Q: How does a binder hold on to a site where greasy side chains on β-strands sit among hydroxyls, exposed backbone and charged residues? The target is a PAS domain-containing protein from Nitrosomonas sp., and the binder is a 67-residue minibinder.

Target: MNSAPMEASNTAPIEFKPIANEAFAVMIVSEQGLIYDCSEKGASLLGWMQHDLIGRSVAEVIPKLASITLLKQGRANAYLRFLSRIGHHFELIGKNDMRTTGEIFFSDVQQEGVHYLLLTIQLN

Starting binder: MSLRFSFFSRRILRAFLRNVLRFIRSKGRRGGLSRRDQRELIRSVERSLRDEGFDVTITEEEVEEEE

This is the structural model for those sequences.
């Protein structure tokens, strides 16, 4: 609950950017694996333009997901959540076929009766 | 496009926060962050969101785990 005392002189905690500067990329993906939306900063960190990502299969960016069912009964696949919990490093493919890695966390989101998967990608 | 990520809905914000907490806790379990550092990061996220107009309080019980 309490903040560390030795950082009292640093007010960076009042900005969201200190956490976002951990290089988080965020994507919203349909049950079928299509990218419905992504953060502009997240796309840029992967060398993509936001517009180029929307409509693509998430497997083009995160190959491991090509072989894994993303949602089961409206919930994020338990295997994906397990990989997140153990800190699995997913391969990430950038726009120019640049390769990097990152940890990914998955949350299911429902909007108007349709289930989506929100991916939060922390780049290494 | 009917969904825009640059506009945070409360559902998307909650899902994002759950993921950030899971990341922080995963790092802590793997020895990357002390408990003090974890609490500090949680408070930093809360304050940043309040500065953007989201009145949130993050508890340590927001993460669901399955086998």
């Amino acid at each position: 609950m309490n903040s560390a005392p030795m950082e009292a002189s640093n007010t960076a905690p009042i900005e969201f950017k200190p956490i976002a500067n951990e290089a988080f990329a965020v994507m919203i993906v349909s049950e079928q694996g299509l990218i419905y939306d992504c953060s502009e900063k997240g796309a840029s960190l992967l060398g993509w333009m936001q517009h180029d990502l929307i409509g693509r299969s998430v497997a083009e960016v995160i190959p491991k997901l090509a072989s894994i069912t993303l949602l089961k009964q409206g919930r994020a696949n338990a295997y994906l959540r397990f990989l997140s919990r153990i800190g699995h490093h997913f391969e990430l493919i950038g726009k120019n076929d640049m390769r990097t890695t990152g940890e990914i966390f998955f949350s299911d989101v429902q909007q108007e009766g349709v289930h989506y998967l929100l991916l939060t990608i922390q780049l290494n | 496009m009917s969904l825009r990520f640059s506009f945070f809905s409360r559902r998307i914000l909650r899902a994002f926060l759950r993921n950030v907490l899971r990341f922080i806790r995963s790092k802590g379990r793997r020895g990357g962050l002390s408990r003090r550092d974890q609490r500090e990061l949680i408070r930093s996220v809360e304050r940043s969101l309040r500065d953007e107009g989201f009145d949130v309080t993050i508890t340590e019980e927001e993460v669901e785990e399955e086998e």

A: It has to cover the nonpolar surface while finding partners for the polar groups it shields from water. The starting design, our first template, approaches this mainly with its first helix and the loop before it. Every structure and binding effect here is computed, not measured.

Q: Could M1→E with L41→M give the binder a tighter hold?

A: No, a far looser hold is predicted. In the template, loop residue M1 grazes target I54, and L41 in helix 2 rests on target I19. The mutant has no reliable pose, and either change could be responsible.

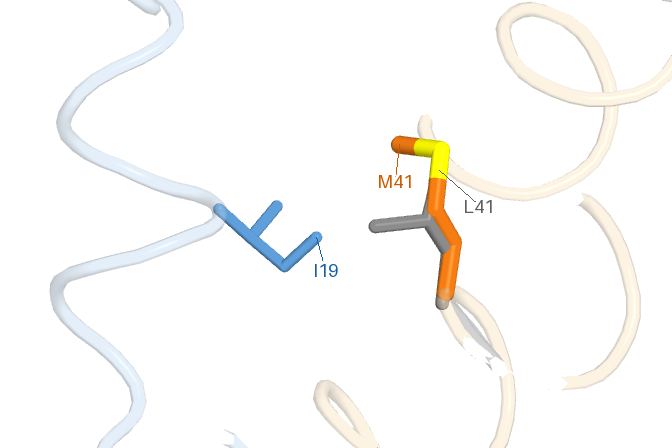
L41→M near target I19, with the mutant laid onto the template's pose, the old side chain gray, the new one orange and target residues blue. Here and below, any dashes link polar atoms that lie close in one sampled model; the discussion ignores those that don't recur across predictions.

Q: How would you describe the impact of L49→E?

A: Negative, the prediction suggests. L49 in helix 2 makes no persistent contact with the target, yet the mutant cannot be placed with confidence. A charge replacing leucine may disturb the binder's own packing.

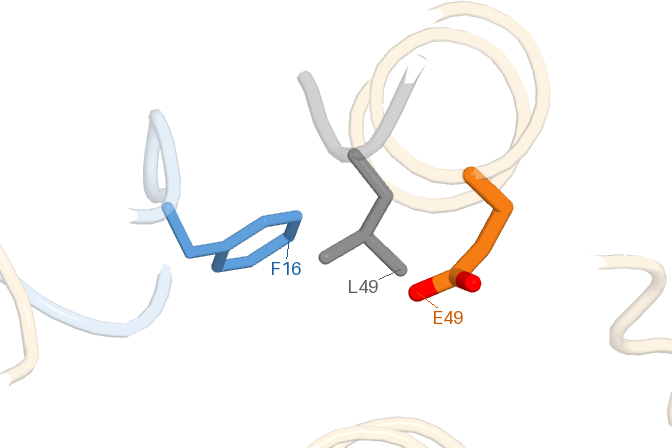
L49→E, shown with target F16.

Q: Is the mutant with A15→Y and D51→W going to bind worse?

A: Yes, worse, by prediction, and its pose is uncertain. A15 in helix 1 sits against target L118, while D51 in helix 2 has no lasting contact. Tyrosine may be too bulky there, but its effect cannot be separated from the tryptophan's.

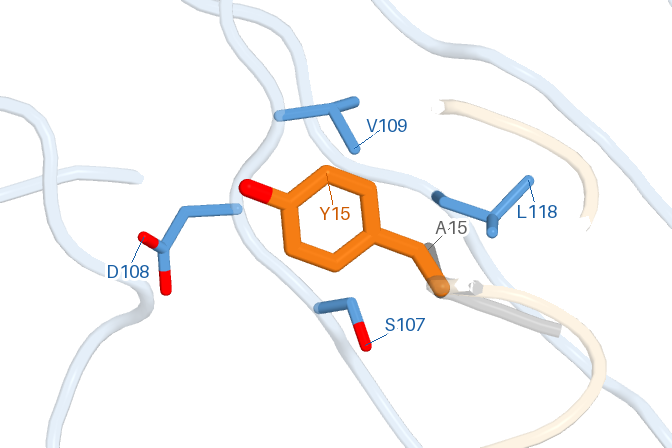
A15→Y beside target S107, D108, V109 and L118.

Q: Would E40→D make binding worse or better?

A: Neither, as modelled, so the template stays. Neither acid engages the target from this spot in helix 2. The pose shifts, separating binder F5 from target S39 and breaking the salt bridge from binder E66 to target R81, apparently at little cost.

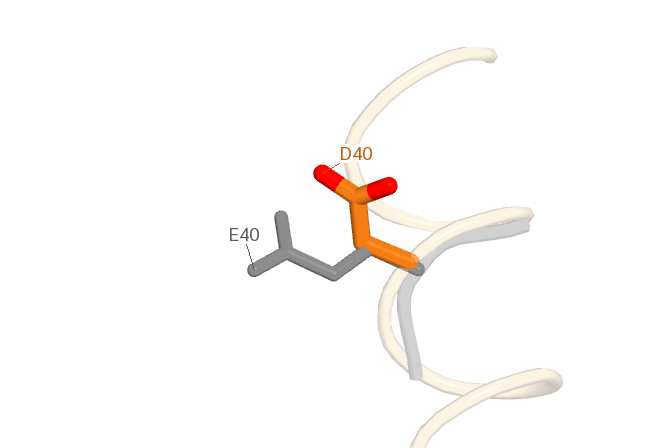
E40→D, with the template laid onto the new pose and no target residue close enough to draw.

Q: I'm thinking about R29→I. Is it worth it?

A: Probably not; binding is predicted to fall. R29 in helix 1 only brushes target R85, and the mutant has no dependable pose. So faint a contact does not explain the loss.

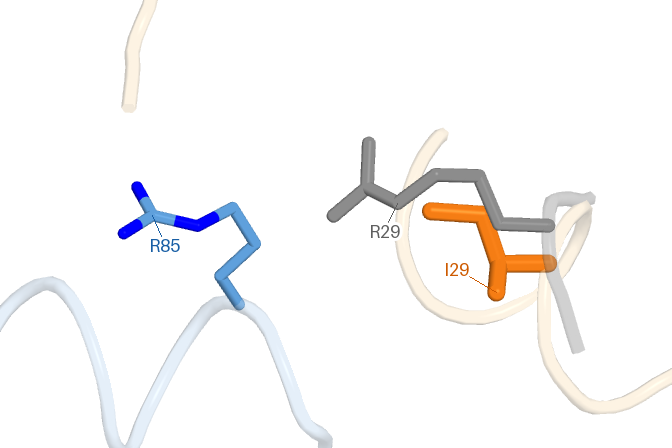
R29→I near target R85, with the mutant laid onto the template's pose.

Q: L3→A with E52→V would impair recognition of the target. True?

A: True, predicted recognition is severely impaired. Loop residue L3 just reaches target D37, and E52 in helix 2 has no stable partner on the target. With no trustworthy pose for the mutant, the cause stays open.

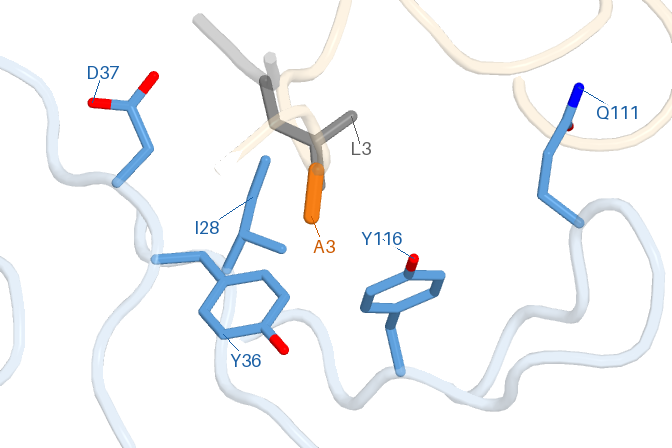
L3→A with target I28, Y36, D37, Q111 and Y116.

Q: Could N19→L with S44→A tighten the hold?

A: No, the computed hold is far looser, with no clear pose. N19 in helix 1 hydrogen-bonds to the backbone of target F105 and L118 and to target S107 and T120, while nestling against F105, F106 and T120. Leucine is similar in size, but its side chain cannot make those bonds. That is the likelier cause, since S44 in helix 2 has no lasting partner on the target, though the changes are not tested apart.

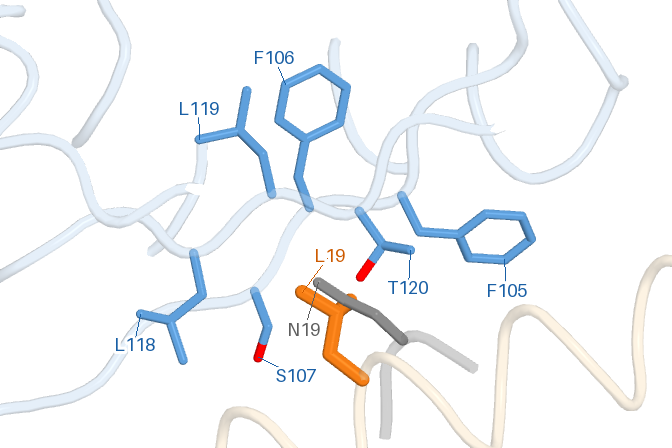
N19→L among target F105, F106, S107, L118 and T120.

Q: What impact would R22→A with F23→Y have?

A: A positive one is predicted, and this mutant becomes the template. Both lie in helix 1. A22 still touches target F105 but gives up arginine's hydrogen bonds to target S107 and the F106 backbone. Y23 keeps the ring's contacts with target F24, F105 and Q122, and adds packing and a hydrogen bond with target E22.

As the pose shifts, the backbone of binder A15 bonds to target S107, while binder I12, S26 and E66 lose their respective links to target L118, R85 and R81. Tyrosine plausibly suits an aromatic patch with a polar rim, but neither change can take the credit alone.

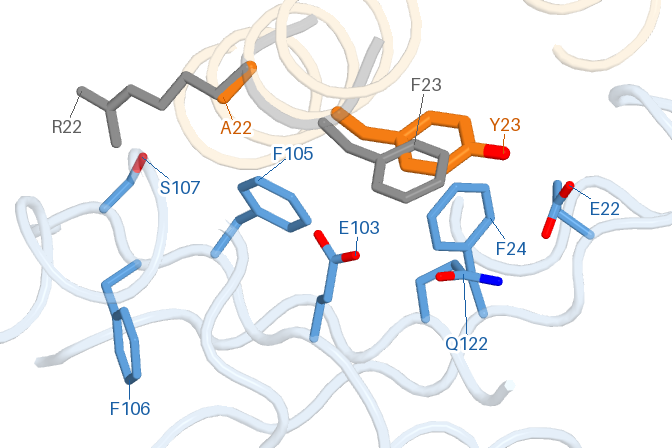
F23→Y and R22→A with target E22, F24, F105, S107 and Q122.

Q: Is the F5→L mutant going to bind worse?

A: No, about equally in the prediction, so F5 stays. Its ring lies against target V26, I28, D37 and S39, and its backbone bonds to D37. In a shifted pose, leucine meets target C38 and S39 instead, and binder S48 leaves target F16. This loop position seems to tolerate a smaller nonpolar group.

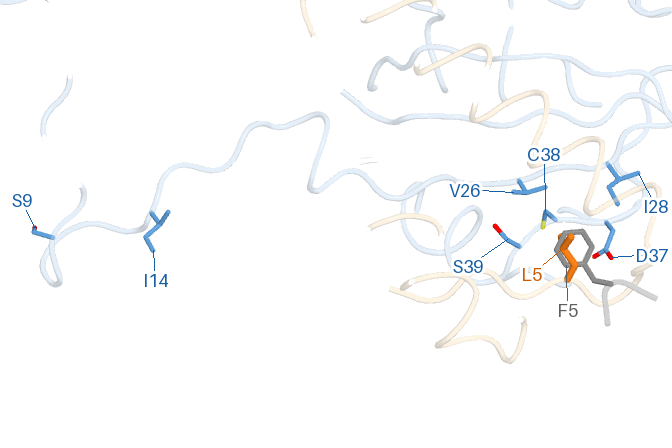
F5→L with target V26, I28, D37, C38 and S39.

Q: Hypothetically, would A15→S with L41→V make binding worse or better?

A: Far worse, as modelled, with no convincing pose. In the template, A15 of helix 1 meets target L118, and L41 of helix 2 meets target A20. Serine brings a hydroxyl to a greasy contact and valine has less reach than leucine, so either could be at fault.

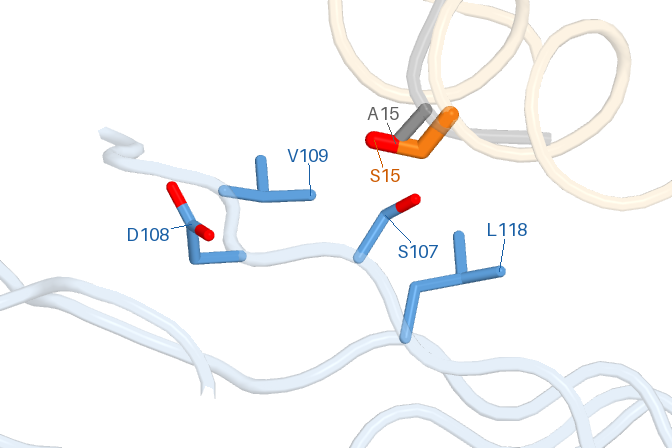
A15→S beside target S107, D108, V109 and L118, with the mutant laid onto the template's pose.

Q: What about S6→N with S26→N? Is that worth it?

A: Not for binding; little difference is expected, and the pair is not kept. In the loop, N6 trades serine's glancing contact with target M6 for packing and hydrogen bonds with target D37. In helix 1, N26 stays against target F105 and bonds to the backbone of target S84. The pose moves: binder I12 regains target L118, but binder A15 loses its bond to target S107 and binder S48 leaves target F16. The gains and losses may cancel.

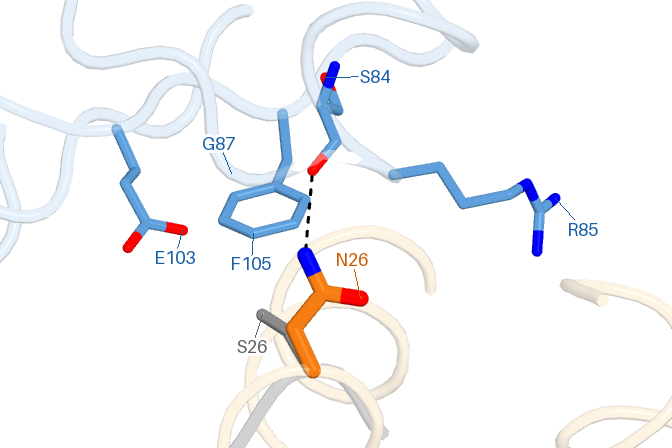
S26→N with target S84, R85, G87, E103 and F105.

Q: M1→L would impair recognition. True?

A: Not true; predicted recognition stays steady, and M1 remains. Neither side chain settles on the target from this end of the chain. Binder F16 parts from target F16, seemingly without consequence.

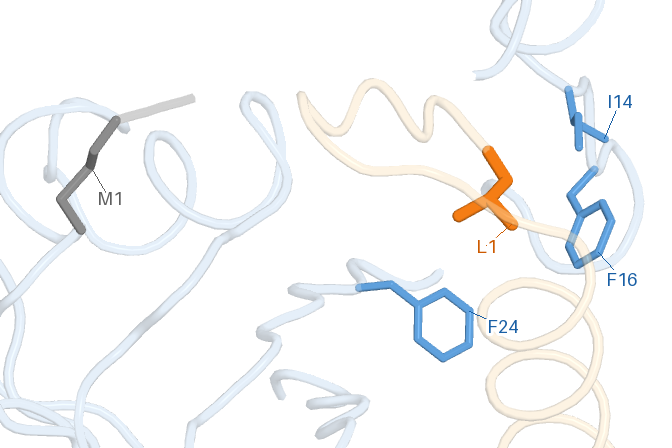
M1→L with target I14, F16 and F24, the template laid onto the new pose.

Q: Could G28→R give a tighter hold?

A: Yes, a tighter hold is predicted, making this the new template. Neither glycine nor arginine at this helix 1 position keeps contact with the target, so the effect looks indirect, perhaps through a steadier helix. In the shifted pose, binder S26 bonds to the backbone of target R85, binder K27 forms a salt bridge with target E103, and binder L41 meets target F24. Binder Y23 lets go of target E22, which suggests that contact is dispensable.

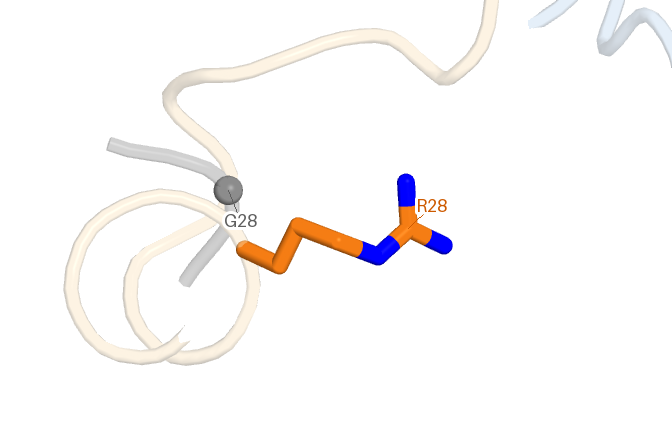
G28→R, with the earlier binder laid onto the new pose and no target residue close enough to draw.

Q: How would you describe the impact of A15→G?

A: Strongly negative, by prediction. Glycine lacks the methyl group that rests on target L118, and that contact disappears; it may also loosen helix 1. The pose shifts and separates the like charges of binder R29 and target R85, evidently without making up the loss.

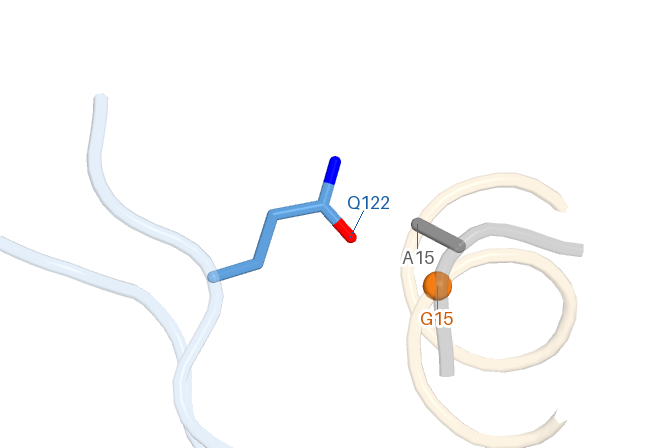
A15→G with target Q122, the template laid onto the new pose.

Q: Is the E60→Q mutant going to bind worse?

A: No, it is expected to bind about equally, so E60 stays. The pose moves, but neither acid nor amide engages the target from helix 3, and this charge appears to matter little.

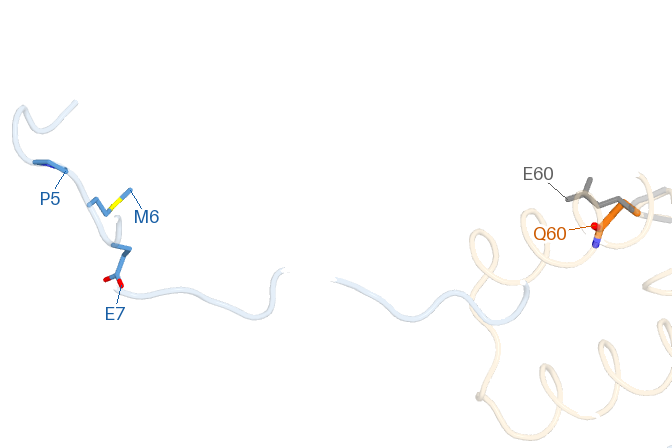
E60→Q with target P5, M6 and E7.

Q: Would S9→N make binding worse or better?

A: Better, as computed, and the change is kept. Both serine and asparagine hydrogen-bond to target Q111 from the loop before helix 1. The pose shifts, and the longer amide may make that bond more comfortably, but the contacts alone do not explain the gain.

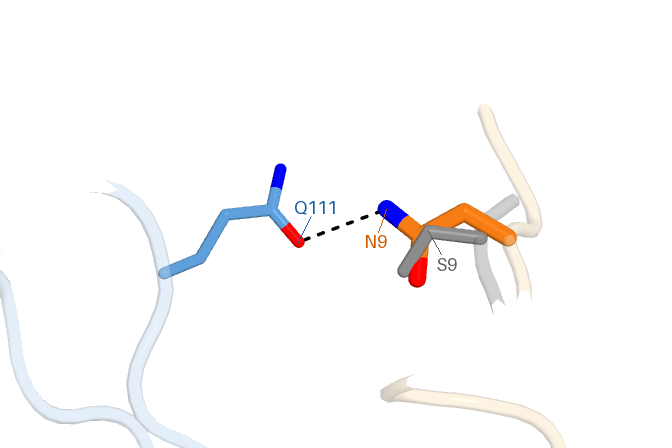
S9→N beside target Q111.

Q: Which design comes out best overall?

A: The one carrying S9→N, R22→A, F23→Y and G28→R. It is predicted to bind far better than the start, and its interface is modelled with confidence.

Final binder: MSLRFSFFNRRILRAFLRNVLAYIRSKRRRGGLSRRDQRELIRSVERSLRDEGFDVTITEEEVEEEE

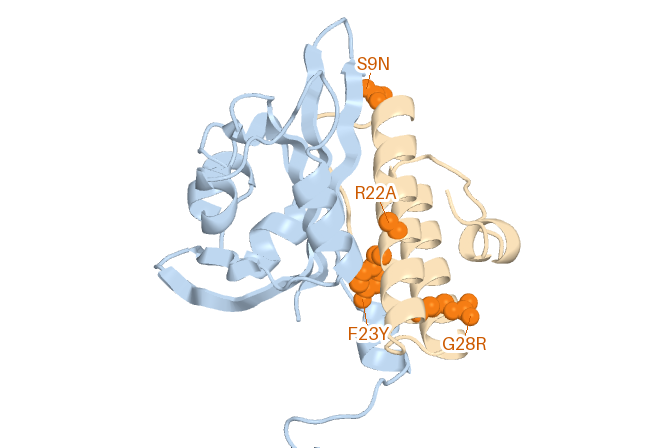
The final complex, with the target pale blue, the binder pale orange and the side chains that differ from the start as orange spheres.

Q: So what does this target want from a binder?

A: The predictions favor a helix laid against its strands, with nonpolar side chains around a polar center. Binder I12, A15 and F16 cover target V26, I28, L118 and T120, and an aromatic ring at binder position 23 meets target F24 and F105. Between them, the amide of binder N19 pairs with the target's backbone and hydroxyls. Alanine fares best of the residues tried at 15, and A22 with Y23 is favored as a pair.

At the edges, the binder's loop offers a nonpolar group at 5 and an asparagine at 9 for target Q111, while binder K27 and R30 pair with target E103. Arginine is favored over glycine at binder position 28, even without a direct contact.

The clearest thing to avoid in the binder is glycine at 15, followed by glutamate at 49 and isoleucine at 29. Serine or tyrosine at 15 and leucine at 19 also look unfavorable, though each is seen only alongside a second change.